# Nanobody mutations at the interface with thioredoxin-2

The target was thioredoxin-2 from Ecdysozoa.

Target sequence: MVGEVCLIENLEDLTSKLEKAGDKLVVIDFFAIWCGPCKMIGPKVAELAKEMEDVIFLKVDVDECEDVAAQYQISSMPTFVFIKNSKVLESFAGANYDKLKNTIQKHK

Starting nanobody (VHH), numbered sequentially along the chain: QVQLVESGGALVQPGGSLRLSCAASGFAASTPANRWYRQAPGKEREWVAGMSKSGKFTSYEDSVKGRFTISRDDARNTVYLQMNSLKPEDTAVYYCNVDLGREYWGQGTQVTVSS

Folding the sequences together gives this model.
Amino acid sequence: MVGEVCLIENLEDLTSKLEKAGDKLVVIDFFAIWCGPCKMIGPKVAELAKEMEDVIFLKVDVDECEDVAAQYQISSMPTFVFIKNSKVLESFAGANYDKLKNTIQKHK
Amino acid sequence: QVQLVESGGALVQPGGSLRLSCAASGFAASTPANRWYRQAPGKEREWVAGMSKSGKFTSYEDSVKGRFTISRDDARNTVYLQMNSLKPEDTAVYYCNVDLGREYWGQGTQVTVSS
Repeated sequence: MVGEVCLIENLEDLTSKLEKAGDKLVVIDFFAIWCGPCKMIGPKVAELAKEMEDVIFLKVDVDECEDVAAQYQISSMPTFVFIKNSKVLESFAGANYDKLKNTIQKHK
Repeated sequence: QVQLVESGGALVQPGGSLRLSCAASGFAASTPANRWYRQAPGKEREWVAGMSKSGKFTSYEDSVKGRFTISRDDARNTVYLQMNSLKPEDTAVYYCNVDLGREYWGQGTQVTVSS
């Protein structure tokens, strides 16, 4: 989990990961395998996960986990959701790496 | 046999609109995600838009966001790309594409945006 972007299998898996995160910032990357911008930013998110051991990085395939995507009202990809202590701090859509980095720094 | 046939490409003035069609046969278009790509002269083929198999989730390349809309008519087994506010930069051959264990492509349809 630390040092990598962990693929979420279902809603129960997400709930468990959020509970285990303690007070660390959790970043969820909502993606799809057919989404071009998701493919472009994915390697960069993986690099951040390796650099930022104090941040938990998760990813959710919206096609495989539609219930999770619906709970977070996801409609476009990529969407990044920022969570601390199981509460959503903010979210944004789009493959904007600078915004991703700045938002992580803001909340970690 | 899986087949995709694009149509609707045309010569259009900047600011104009076109709707591209991708008629699918040999499979239900709702089975995989549906994707549109384009290739301008001298450039690599680039992803333009995609839609999940359920139709609930879409994504667009930044330069077309807000101007292009992907949709699907399951009764006609056809995927569409509605293109509005067309710019010369949108000039390309447009391809629809699916992955059913291997990728399948149509032959493409030419869109030319010229004043």

All structures and binding effects were predicted by a model, and experiments might show something different.

## Trial 1. A29->V and S52->G

With A29->V in CDR1 and S52->G in CDR2, computed binding went up. Binder position 29 made no lasting contact as either residue. S52 had rested against target W34, whereas glycine only grazed target W34 and D63. These contacts did not explain the gain, but the variant became the working design.

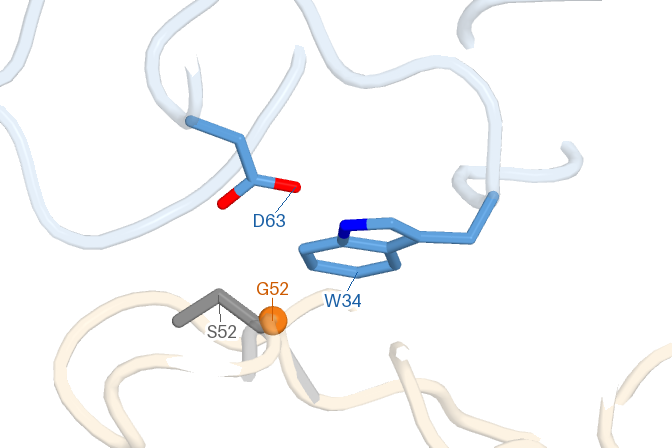
S52->G beside target W34 and D63, with the old side chain gray, the new one orange and target residues blue. Each close-up shows one of several predicted models, with close polar atoms joined by dashes; the text follows the consensus of the predictions, so the two can differ.

## Trial 2. F57->Y and S59->Y

The CDR2 mutations F57->Y and S59->Y sent computed binding sharply down, leaving no reliable binding geometry. F57 had lain against target W34, V62, E66, A69, I74, S75 and M77. S59 had touched target W34, C35 and M77 and hydrogen-bonded to the M77 backbone. A tyrosine ring may have been too large for that serine's place, although the added hydroxyl at 57 could also have contributed.

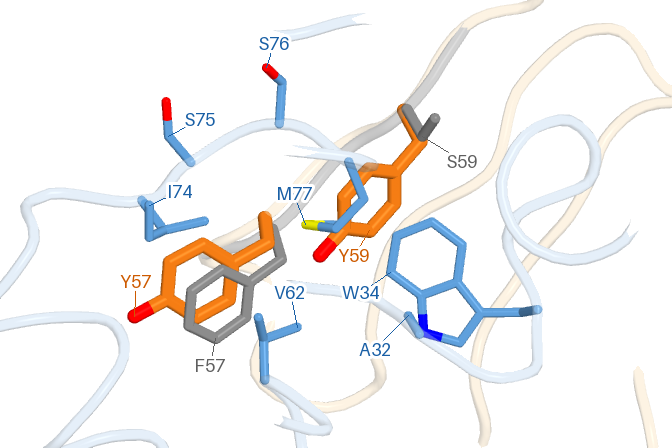
F57->Y and S59->Y laid onto the earlier design's pose, near target W34, V62, I74 and M77.

## Trial 3. K56->P and S59->Y

Computed binding fell steeply when K56->P was paired with S59->Y, and the complex could not be modelled with confidence. K56 had only brushed target E66 and S75, but proline could have distorted CDR2. The recurrence of Y59 strengthened the suspicion that a ring could not replace the serine bonded to target M77.

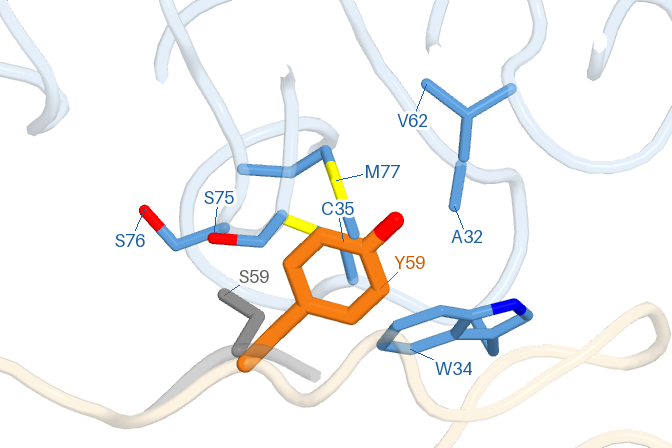
S59->Y laid onto the earlier design's pose, among target W34, C35, S76 and M77.

## Trial 4. G52->E and F57->N

Combining G52->E and F57->N in CDR2 produced a large drop in computed binding. No dependable pose emerged. Glutamate would have brought a negative charge near target D63, which G52 had skimmed, while asparagine would have offered a polar amide to target V62, I74 and M77. Either mismatch might have been responsible.

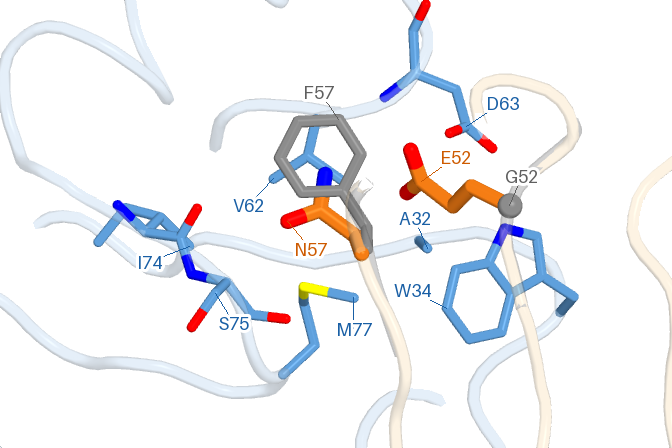
G52->E and F57->N laid onto the earlier design's pose, near target W34, V62, D63 and I74.

## Trial 5. M51->V and F57->V

Computed binding rose with M51->V and F57->V, both in CDR2. Binder position 51 stayed in marginal contact with target W34. V57 gave up the phenylalanine's contacts with target W34, E66 and A69, kept V62, I74, S75 and M77, and added S76.

Elsewhere, the binder's framework residue W47 gained contact with target W34, and binder K53 met target D63, hydrogen-bonding through its own backbone. The compact valine may have let the loop settle more closely, though neither mutation was tested alone. Both entered the working design.

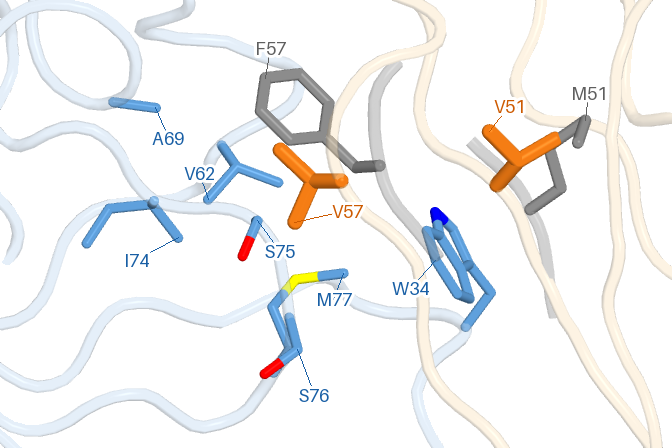
M51->V and F57->V with target W34, V62, A69, I74, S75, S76 and M77.

## Trial 6. G50->N and S54->R

After G50->N and S54->R in CDR2, computed binding went far down and the nanobody's placement became uncertain. G50 had lightly touched target W34, and S54 had sat against the helix residue E66 of the target. Arginine might have complemented that acid, but either larger residue could have crowded the interface.

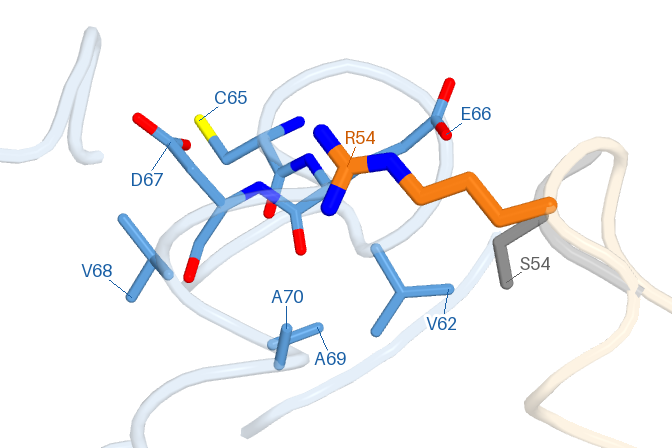
S54->R laid onto the earlier design's pose, near target V62, E66, D67 and A69.

## Trial 7. R35->W and T58->S

R35->W in CDR1, together with T58->S in CDR2, greatly lowered computed binding. R35 had leaned on target W34, but its replacement found no persistent contact, and binder W47 lost its hydrogen bond to the target W34 backbone. S58 retained the backbone-to-backbone hydrogen bonds with target S75 and M77. The visible disruption thus pointed toward position 35.

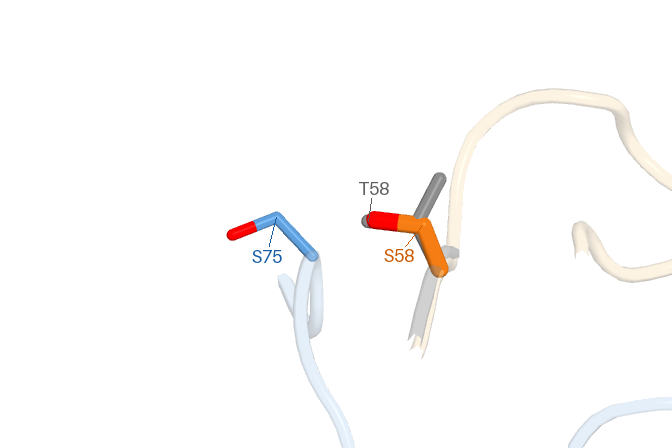
T58->S beside target S75.

## Trial 8. R35->Y and K56->R

The pairing of R35->Y and K56->R brought computed binding down substantially. Y35 still touched target W34, yet binder W47 again lost its hydrogen bond to that residue's backbone. R56 added only glancing contacts with target E66 and A70 to the lysine's faint ones with I74 and S75. An aromatic residue at 35 therefore seemed to disturb the arrangement of binder W47 and target W34.

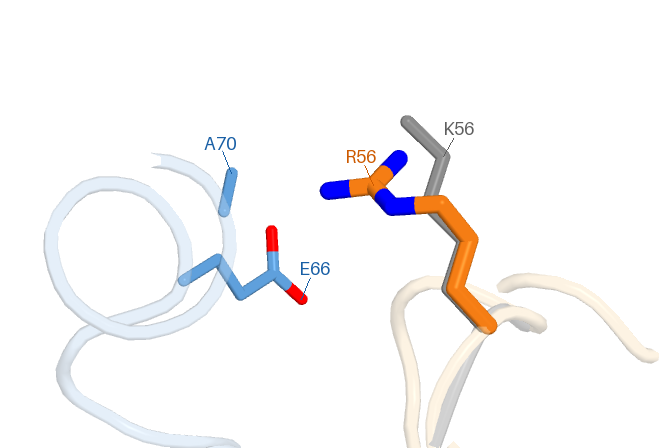
K56->R near target E66 and A70.

## Trial 9. G50->R and S59->G

Computed binding dropped heavily with the CDR2 mutations G50->R and S59->G, and no trustworthy complex was obtained. Arginine placed a long, charged side chain where glycine had just reached target W34. Glycine at 59 removed the hydroxyl available to the target M77 backbone. Crowding, a lost hydrogen bond or both were plausible causes.

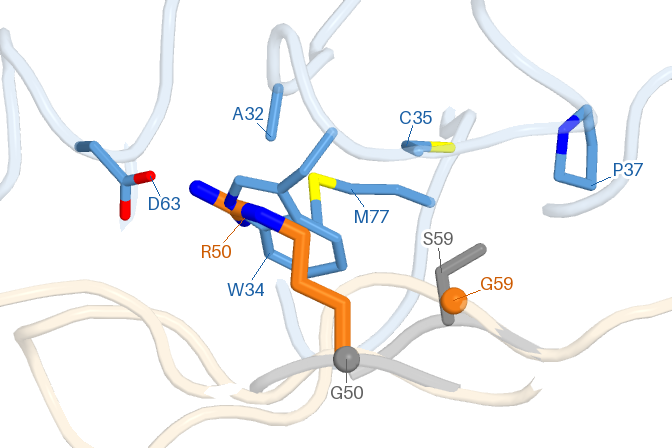
G50->R and S59->G laid onto the earlier design's pose, near target W34, C35, D63 and M77.

## Trial 10. A33->S and G52->S

A33->S in CDR1 and G52->S in CDR2 together raised computed binding. S33 kept the alanine's contact with target W34 and added a hydrogen bond to it. The restored S52 lightly touched target V62 as well as W34 and D63, while binder S59 lost contact with target W34. The new hydrogen bond, obtained with little added bulk, was a likely but unconfirmed source of the gain. Both mutations were carried into the working design.

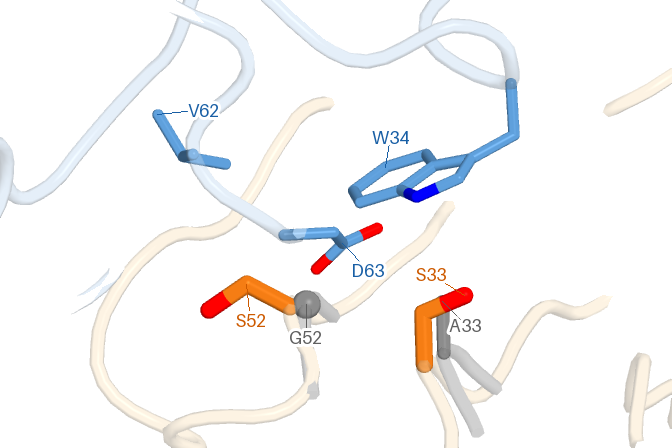
A33->S and G52->S with target W34, V62 and D63.

## Trial 11. S33->Q and T58->S

With S33->Q and T58->S, computed binding went down. Q33 remained against target W34 but made no hydrogen bond, perhaps because its polar group extended too far. S58 again preserved the backbone pairing with target S75 and M77, although losing threonine's branching could have loosened this segment.

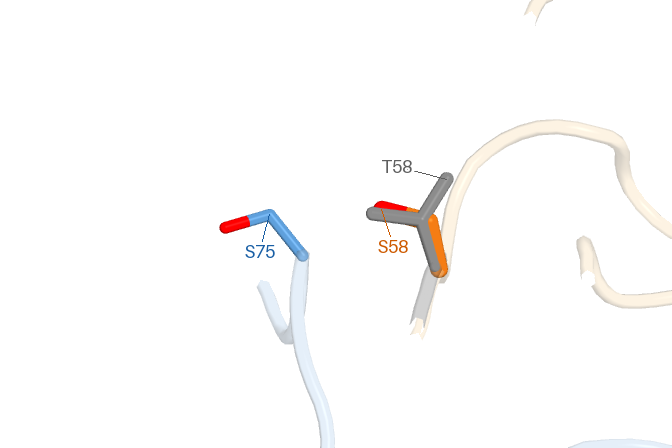
T58->S next to target S75.

## Trial 12. V51->Q and V57->T

Introducing V51->Q and V57->T lowered computed binding. Q51, like valine, scarcely reached target W34. T57 kept the valine's contacts and even added a hydrogen bond to the target I74 backbone. That bond may not have repaid the cost of burying a hydroxyl among nonpolar side chains, or glutamine may have supported CDR2 less well.

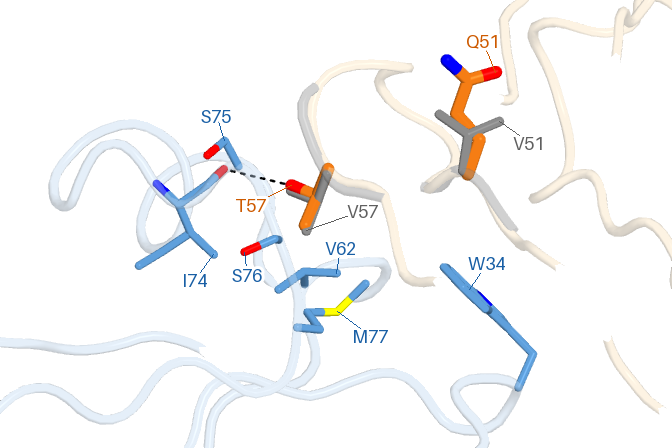
V51->Q and V57->T with target W34, V62, I74, S75, S76 and M77.

## Trial 13. S52->E and S54->A

A large fall in computed binding followed S52->E and S54->A. Where S52 had made only light contacts, E52 pressed against target V62 and lay close to the acidic target residues D63 and E66. A54 maintained the contact with target E66. Charge repulsion was the likeliest explanation, consistent with trial 4.

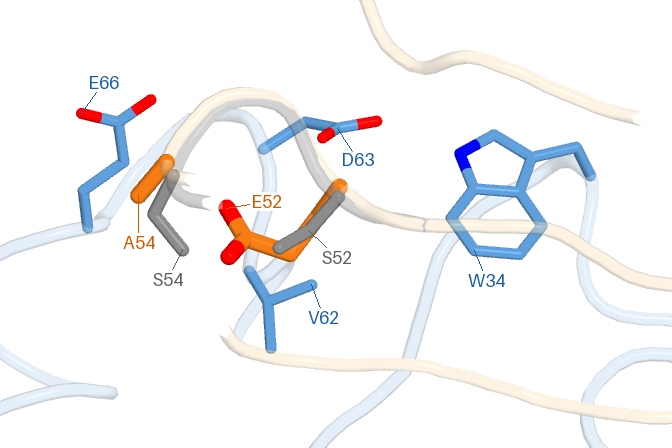
S52->E and S54->A with target W34, V62, D63 and E66.

## Trial 14. K56->S and V57->L

K56->S and V57->L drove computed binding far down. S56 lost the lysine's slight contact with target I74 and only grazed S75. L57 kept target V62, I74, S75 and M77 but lost S76, while binder S59 regained target W34. These modest shifts did not account well for so large a decline, though leucine's shape or the loss of a positive charge near an acidic surface may have mattered.

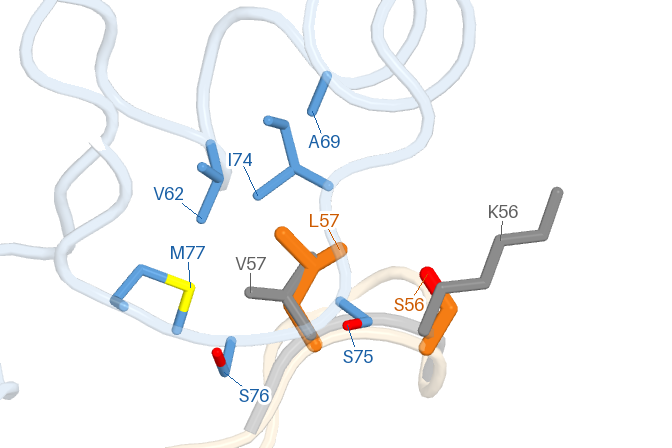
K56->S and V57->L with target V62, A69, I74, S75, S76 and M77.

## Trial 15. S54->T and S59->R

Computed binding declined steeply with S54->T and S59->R, and the pose became unreliable. Threonine added only a methyl group beside target E66. Arginine was the more drastic change, replacing the small serine that touched target C35 and bonded to the M77 backbone. Together with the tyrosine and glycine variants, this suggested that position 59 needed both small size and a hydroxyl.

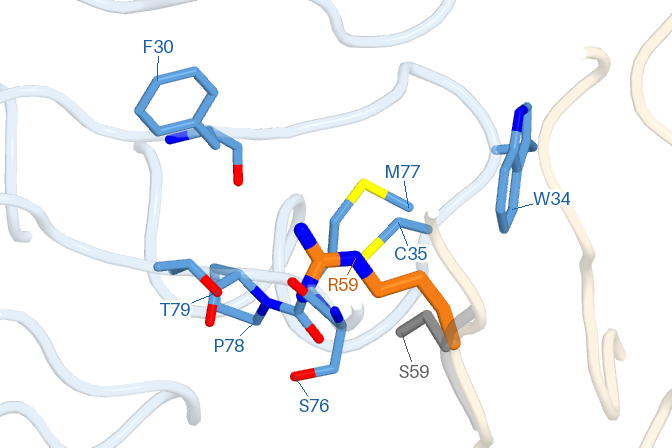
S59->R laid onto the earlier design's pose, among target W34, C35, M77 and P78.

## Trial 16. S54->E and T58->V

The combination of S54->E and T58->V reduced computed binding. E54 stayed against target E66 but placed like charges together, a probable penalty. V58 kept the backbone hydrogen bonds to target S75 and M77, as expected for bonds that did not involve the side chain.

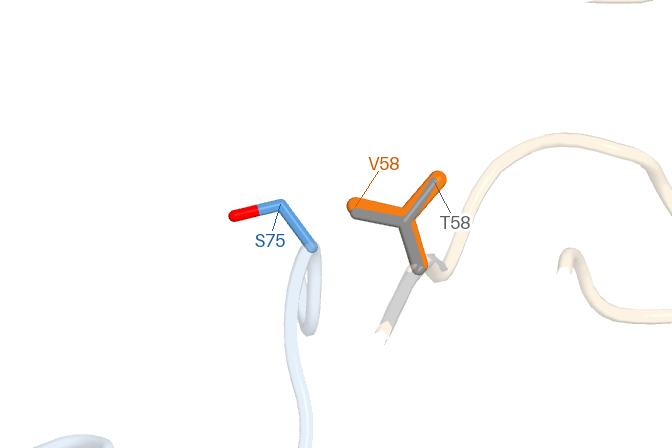
T58->V beside target S75.

## Final design and preferences of the target

The best design was that of trial 10, carrying A29->V, A33->S, M51->V and F57->V, with position 52 returned to serine. Its computed binding was far above that of the starting nanobody, and its interface was predicted with confidence.

Final sequence: QVQLVESGGALVQPGGSLRLSCAASGFAVSTPSNRWYRQAPGKEREWVAGVSKSGKVTSYEDSVKGRFTISRDDARNTVYLQMNSLKPEDTAVYYCNVDLGREYWGQGTQVTVSS

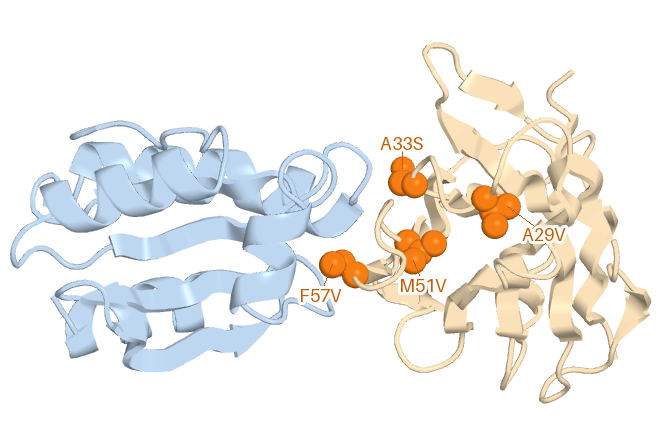
The final complex, with the target pale blue, the binder pale orange and side chains differing from the start as orange spheres.

The predictions favored enclosing target W34 with a small hydrogen-bonding serine at binder position 33, arginine at 35 and tryptophan at 47. Binder W47 also covered target C35, G36 and P37. Along the target's I74 to M77 loop, they favored a compact, nonpolar valine at 57, backbone pairing through T58, and serine at 59 bonded to the M77 backbone. At the target's acidic patch, binder K53 contacted D63 and formed a salt bridge with E64, while small, neutral residues were preferred at 52 and 54.

The predictions argued against aromatic residues at binder position 35, acids at 52 or 54, enlarging G50, and replacing K56 or S59. Because mutations were always made in pairs, these preferences remained inferences, best supported where several variants agreed.